# Designing a nanobody against a YlxR domain-containing protein

The target was a YlxR domain-containing protein from Propionibacteriales.

Target sequence: MDSLLGDTRHEDGPVRTCVGCRQRATKRELLRVVARSDSDDQDASWSVEPDPTGSAAGRGAHLHPTDTCLALAERSRAFARALRHDVRGRGVLRLDRLREHLAARTTTN

Starting nanobody, numbered sequentially along its chain: QVQLVESGGGLVQAGGSLRLSCAASGSIFSILAMGWYRQAPGKQRELVAAINSRGRTVYADSVKGRFTISRDNAKNTVYLQMNSLKPGDTAVYYCNLDRLRRGEVQVYWGQGTQVTVSS

The two are predicted to dock like this:
Amino acid sequence: MDSLLGDTRHEDGPVRTCVGCRQRATKRELLRVVARSDSDDQDASWSVEPDPTGSAAGRGAHLHPTDTCLALAERSRAFARALRHDVRGRGVLRLDRLREHLAARTTTN
Amino acid sequence: QVQLVESGGGLVQAGGSLRLSCAASGSIFSILAMGWYRQAPGKQRELVAAINSRGRTVYADSVKGRFTISRDNAKNTVYLQMNSLKPGDTAVYYCNLDRLRRGEVQVYWGQGTQVTVSS
Repeated sequence: MDSLLGDTRHEDGPVRTCVGCRQRATKRELLRVVARSDSDDQDASWSVEPDPTGSAAGRGAHLHPTDTCLALAERSRAFARALRHDVRGRGVLRLDRLREHLAARTTTN
Repeated sequence: QVQLVESGGGLVQAGGSLRLSCAASGSIFSILAMGWYRQAPGKQRELVAAINSRGRTVYADSVKGRFTISRDNAKNTVYLQMNSLKPGDTAVYYCNLDRLRRGEVQVYWGQGTQVTVSS
């Protein structure tokens, strides 16, 4: 009879909090997002950009990749807070890119 | 697998009230969030209200103060109390549930229940 001492101590990578549902989860379960300007122009608008590889520079926030967790984060204005985005100085964070990314991932059900 | 069944829709006069229910059945565990969405003819589906696992709620501006989302964890049911209904609230209302299963996020939708508000 084999021992079932599975190696659970190596599957629990770094833990983050979903800015939508506020549950703690491993980074592998969450989509990292960053704030990004749309151009180099002085009057560029800013967006929340998905970072599925985790390689984008700057401060990130984490979100379960679902419409409901997106809605929870949007309505609570969690993205600007988590990303330290200066709404007064740089304008609101647009969510178009993030919505498109989630739509591509969750069209099957 | 999870199934969601909405009930409580119907025809109501403006100013009236309805209470929608959404019962979840099947393998119910690790719920992240539940919510209500609606879709009127010719419009995109929009969030109405959502509730996370700790009971925090959010609402669309158009329903804030009139609608209340709540959960009964013992029955795995989420409710939407709709008061002061307006003709603009006419839509199909969909229940939504997000959960974790072995590190994977799973998203479920109900079939929808019609709410019609007459003037």

Every structure and binding outcome here came from a prediction model, and none was measured in an assay.

## The CDR loops and the target surface

The first mutant combined Ile31Ser in CDR1, Ser53Thr in CDR2 and Asp98Lys in CDR3, and computed binding went down sharply. Originally, the backbone of residue 31 and Ser53 hydrogen-bonded to target Gln23, and Asp98 to target Thr66. The mutant could not be placed reliably, so no single mutation could be blamed.

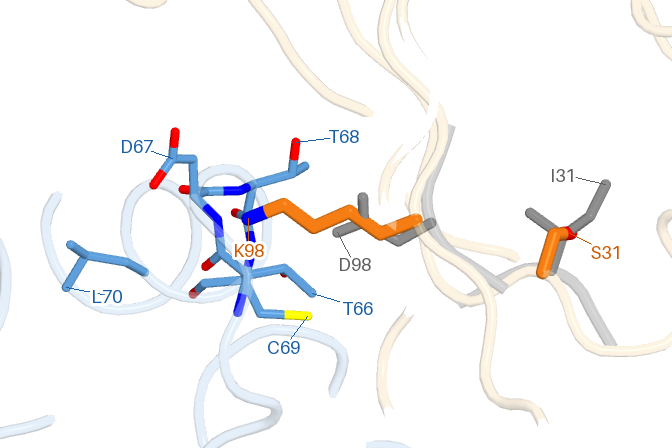
Asp98Lys and Ile31Ser are shown near target Thr66 to Leu70, with old side chains gray, new ones orange and target residues blue. These views use one predicted model apiece and draw its polar contacts as dashes; the text follows the consensus of the predictions, so the two can differ.

With Arg56Thr in CDR2 and Leu100Met in CDR3, the predicted effect was positive. Arg56 had sat near target Arg81, positive beside positive, whereas neutral Thr56 just grazed target Leu72. Met100 rested against target Glu29 as leucine had. Relief of repulsion was a plausible explanation, though neither mutation was tested alone. This became the parent sequence.

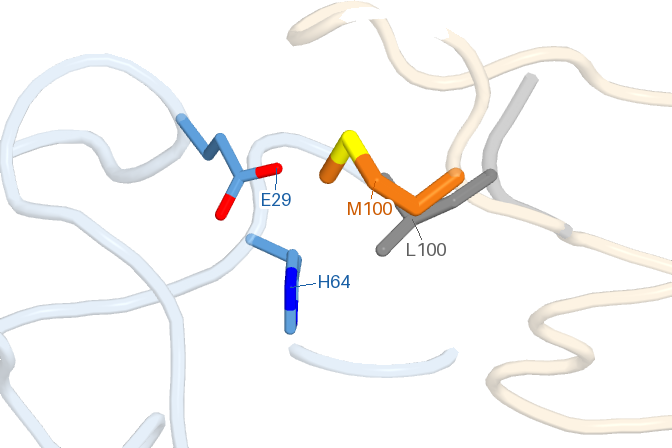
Leu100Met is shown with target Glu29 and His64.

Asn52Glu and Arg54Asp in CDR2, with Met100Leu and Arg101Ala in CDR3, were strongly disfavored by the calculation. Asn52 and Arg54 had hydrogen-bonded to the backbone of target Cys21 and Arg22, respectively. Carboxylates cannot normally donate such bonds, which may have mattered, but no dependable pose emerged to check.

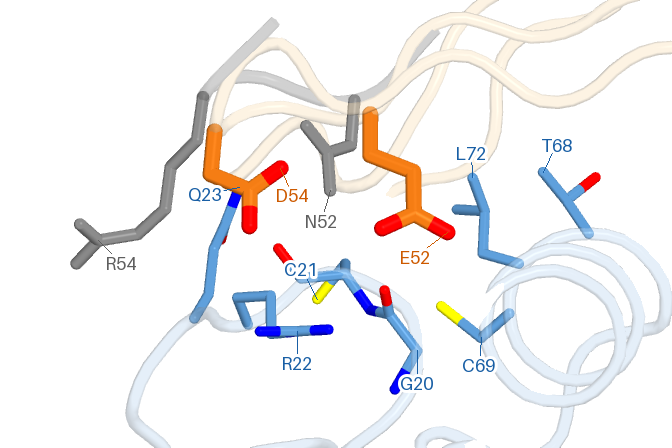
Asn52Glu and Arg54Asp are shown near target Cys21, Arg22 and Gln23.

Pairing Ala33Arg in CDR1 with Ser53Thr had a large negative predicted effect. Little Ala33 had lain against target Thr68, and Ser53 had bonded to target Gln23. Arginine may have been difficult to accommodate, although the uncertain structure left the roles of both mutations unresolved.

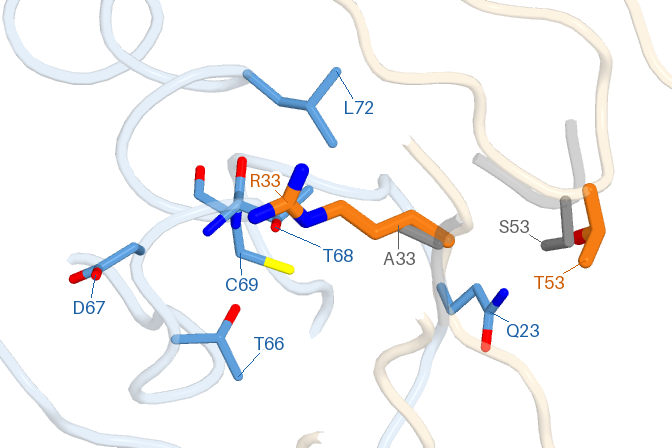
Ala33Arg and Ser53Thr are shown near target Gln23 and Thr68.

Computed binding went down with Ser53Asn alone. Serine's hydrogen bond to target Gln23 disappeared, and asparagine found no consistent partner. Both side chains can form hydrogen bonds, but their different reach may have mattered in this setting.

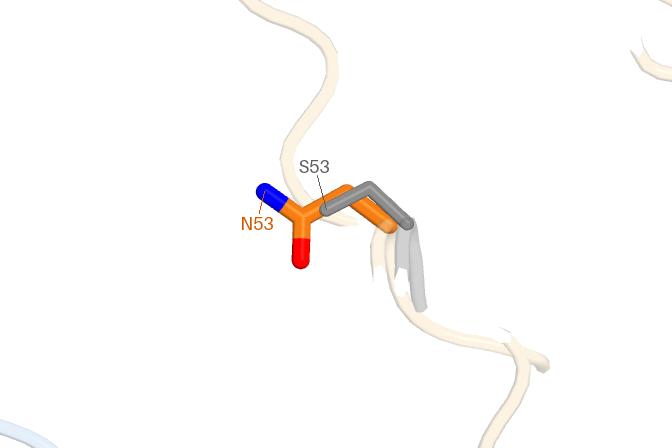
Ser53Asn is shown with the old binder overlaid on the new pose and no target residue close enough to draw.

The next mutant carried Ile31Asn, Ser53Asn, Arg102Asn and Gly103Lys, and the calculation strongly disfavored it. Besides the bond from Ser53, these positions had made only glancing contacts: Ile31 with target Gln23, Arg102 with the target's N-terminus, and Gly103 with target Arg28 and Glu29. Those contacts did not explain why the pose became unreliable.

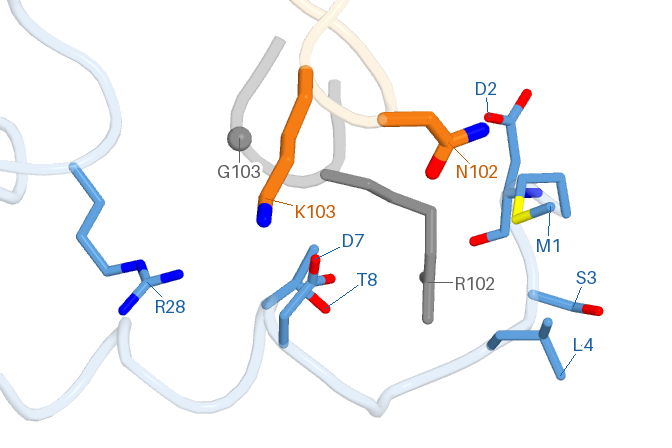
Arg102Asn and Gly103Lys are shown near target Met1, Asp2 and Arg28.

Tyr59Ser in CDR2 and Arg102Leu in CDR3 left computed binding about level. Their faint contacts, with target Arg75 and the target's N-terminus respectively, vanished, while binder Val58 gained packing against target Ala71. Neither original side chain appeared essential, and the parent sequence was kept.

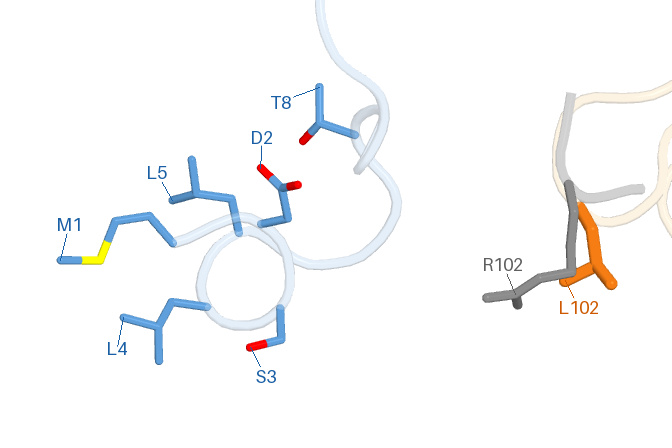
Arg102Leu is shown with target Met1 to Leu5.

## Around target Thr66, Asp67 and Thr68

Asp98Tyr on its own sent computed binding far down. Aspartate had hydrogen-bonded to target Thr66 and Thr68, and the tyrosine mutant had no trustworthy pose. In this parent sequence, a bulky ring apparently could not stand in for that compact polar group.

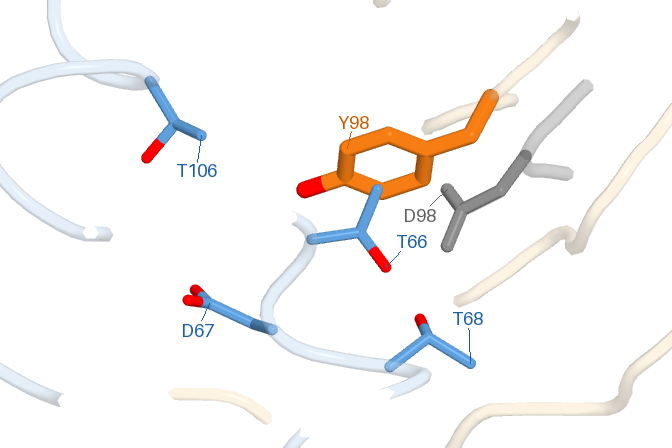
Asp98Tyr is shown with target Thr66, Asp67, Thr68 and Thr106.

Ala33Ser, Ser53Asn and Met100Thr together were strongly favored by the calculation. The nanobody shifted, with Ser33 still against target Thr68 and Thr100 only brushing target Glu29. Asn53, unpartnered when introduced alone, now hydrogen-bonded to target Gln23.

Binder Asn52 and Arg54 lost their bonds to the target backbone, while binder Tyr37, Ala50 and Arg54 gained packing against target Asp67, Thr68 and Gln23, respectively. The gain probably reflected this reseating as a whole, and all three mutations entered the parent sequence.

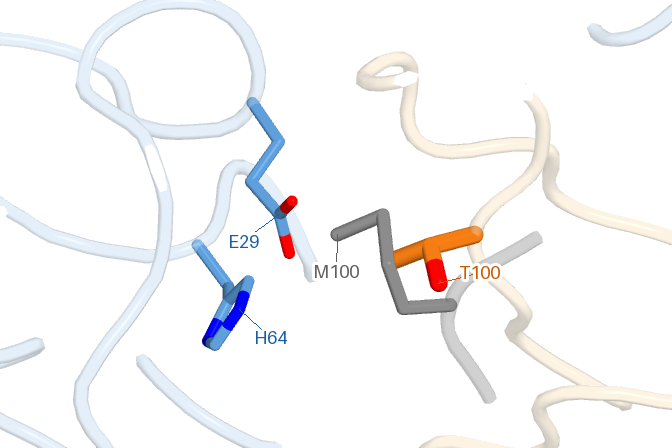
Met100Thr is shown with target Glu29 and His64.

Asp98Tyr was then tried in this background, and the predicted effect was positive. Aspartate had by now been merely packing against target Thr66. Tyrosine kept that contact and added hydrogen bonds to target Asp67, including its backbone, while binder Val107 gained a backbone bond to target Thr108. The earlier shift had presumably made aspartate dispensable and given the ring a place to sit. Tyr98 was carried forward.

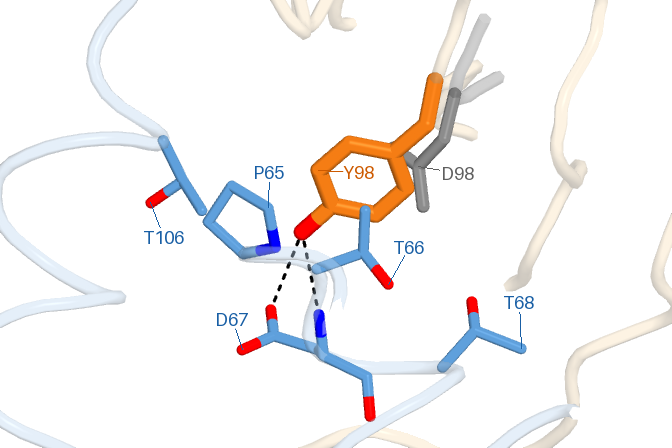
Asp98Tyr is shown with target Pro65 to Thr68 and Thr106.

Computed binding dropped steeply with Leu32Phe in CDR1 and Tyr108Arg in CDR3. Leu32 had packed against target His64, and Tyr108 had lightly touched target Thr108. A larger ring or a new charge could each have interfered, but the prediction was too uncertain to tell.

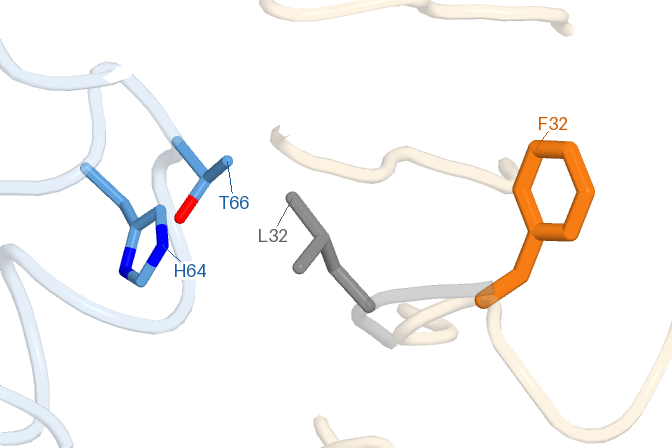
Leu32Phe is shown near target His64 and Thr66.

For Asn53Tyr, the predicted effect was strongly negative. Asparagine had hydrogen-bonded to target Gln23, and with tyrosine no convincing complex formed in the model. This CDR2 position probably suited a smaller polar side chain.

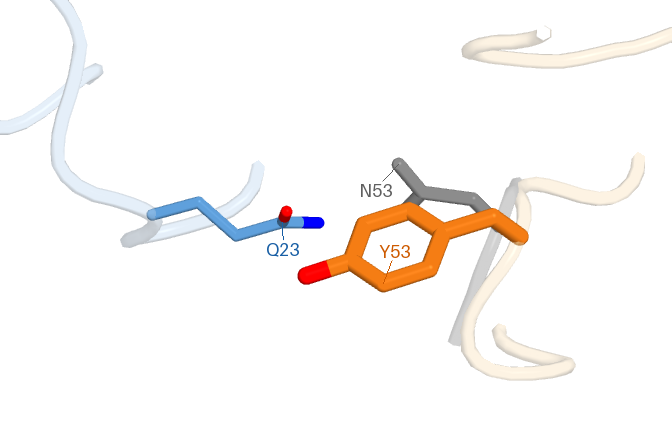
Asn53Tyr is shown near target Gln23.

## The target's helices and C-terminal tail

The calculation favored a mutant combining Ser33Glu, Tyr98Ile, Gly103Leu and Val107Ser. The pose moved again. Glu33 kept serine's hydrogen bond to target Thr68 and also bonded to the backbone of target Asp67 and Thr68. A carboxylate accepts hydrogen bonds well from backbone NH groups at the start of a helix, which may have offset the like charge of Asp67.

Ile98 gave up tyrosine's bonds but packed against target Thr66 and Arg105. Leu103 reached target Thr26, and Ser107 paired backbone to backbone with target Thr108. Framework Tyr37 and Arg45 gained contacts with target Ala103, and Arg45 also with the backbone of target Arg105. Meanwhile, binder Leu32, Ala50 and Asn53 lost their holds on target His64, Thr68 and Gln23. No mutation could be credited separately, and all four joined the parent sequence.

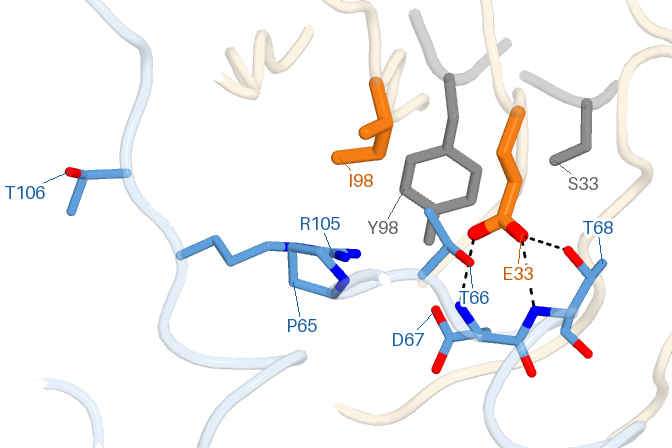
Ser33Glu and Tyr98Ile are shown with target Thr66, Asp67, Thr68 and Arg105.

Val58Glu, Val105Arg and Tyr108Ser brought a large fall in computed binding. Binder Val58 had packed against target Asp67, Thr68 and Ala71, Val105 against target Glu29 and Pro65, and Tyr108 against target Thr107 and Thr108. Losing nonpolar surface at three sites, and putting an acid near Asp67, might explain why no firm pose remained.

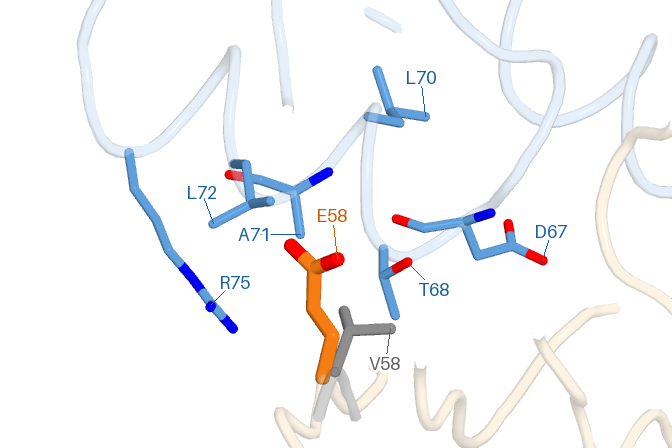
Val58Glu is shown near target Asp67, Thr68, Ala71 and Arg75.

Leu32Tyr, Arg54Pro, Ile98Tyr and Ser107Thr were heavily disfavored by the calculation. Leu32 and Arg54 had been marginal contacts, but Ile98 and Ser107 both packed against target Arg105. Added bulk there, or proline's constraint on CDR2, could have been responsible; the unreliable structure did not distinguish them.

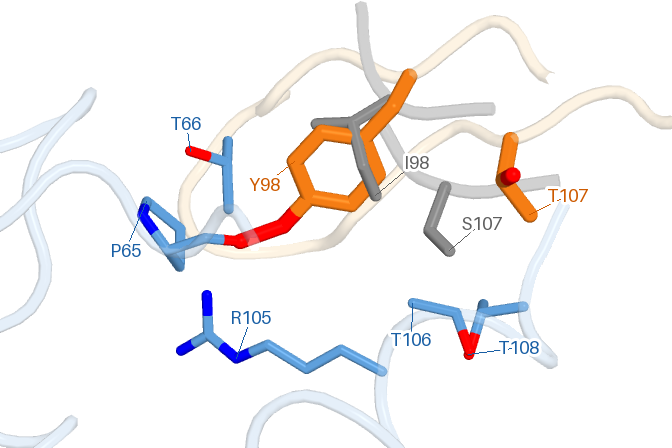
Ser107Thr and Ile98Tyr are shown with target Thr66, Arg105 and Thr108.

With Asn52Phe, computed binding went down. Asparagine had hydrogen-bonded to target Thr68. Phenylalanine instead packed against target Cys21, Gln23, Thr68, Cys69 and Leu72 in a different pose. The broader contact apparently did not repay the lost bond and the rearrangement.

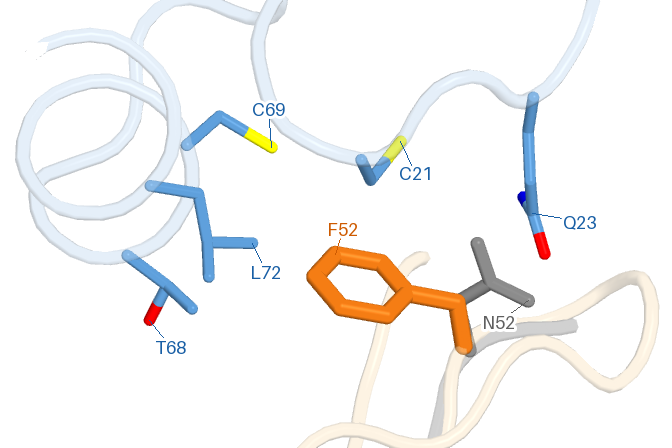
Asn52Phe is shown with target Cys21, Gln23, Thr68, Cys69 and Leu72.

The predicted effect of Val58Ile, Leu103Pro and Tyr108Leu was markedly negative. The original side chains had packed against the target's helix around Ala71, its Thr26 and its tail, respectively. All the replacements were nonpolar, suggesting that shape or loop geometry mattered, but there was no credible pose to confirm it.

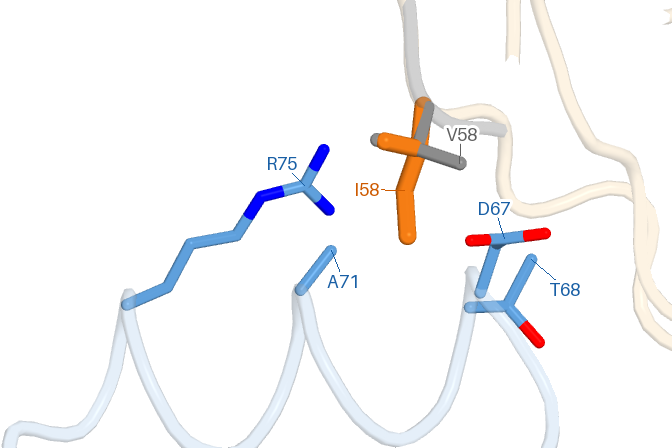
Val58Ile is shown near target Asp67, Thr68, Ala71 and Arg75.

Ile98His lowered computed binding greatly. Isoleucine had packed against target Thr66 and Arg105, and the histidine mutant could not be positioned with confidence. In this arrangement, a branched aliphatic side chain seemed to fit better than a flat polar ring.

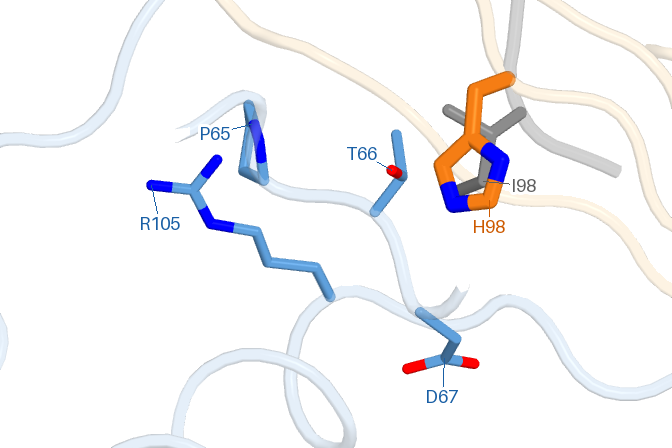
Ile98His is shown with target Pro65, Thr66, Asp67 and Arg105.

## The whole interface

The best design carried Ala33Glu, Ser53Asn, Arg56Thr, Asp98Ile, Leu100Thr, Gly103Leu and Val107Ser. Its computed binding was far above that of the starting nanobody, and its interface was predicted with confidence.

Final sequence: QVQLVESGGGLVQAGGSLRLSCAASGSIFSILEMGWYRQAPGKQRELVAAINNRGTTVYADSVKGRFTISRDNAKNTVYLQMNSLKPGDTAVYYCNLIRTRRLEVQSYWGQGTQVTVSS

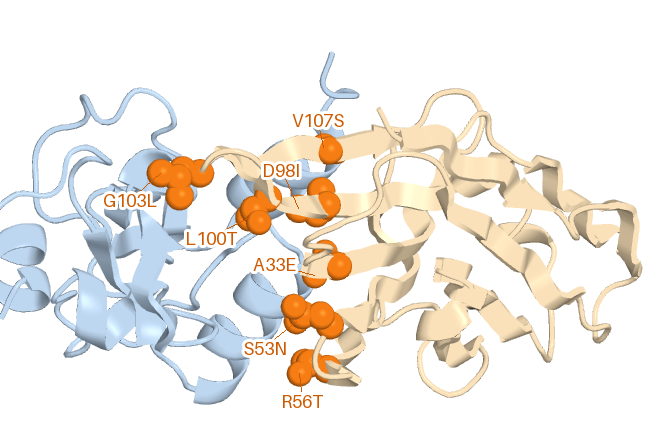
The final complex is shown with the target pale blue, the binder pale orange and side chains that differ from the start as orange spheres.

The predictions favored polar partners around target Asp67 and Thr68, supplied by binder Glu33, Tyr37 and Asn52. Beside them, compact side chains did the packing: binder Thr56 and Val58 along the target helix, and Ile98 against target Thr66 and Arg105. Further along CDR3, Leu103 and Val105 offered nonpolar surface to target Thr26 and Pro65, and Glu104 formed a salt bridge with target Arg28.

The favored design also held the target's tail, Arg105 to Thr108, through backbone hydrogen bonds involving binder Arg45, Ser107 and Trp109, with packing from Tyr108 and Trp109. Many of these residues were never varied alone, so their roles rested on modelled contacts.

The clearest things to avoid, according to the predictions, were phenylalanine at binder position 52, tyrosine at 53 and histidine at 98, with weaker evidence against a positive charge at 56. These preferences depended on context: at positions 53 and 98, the side chain the calculation favored changed with the surrounding sequence and the way the nanobody sat.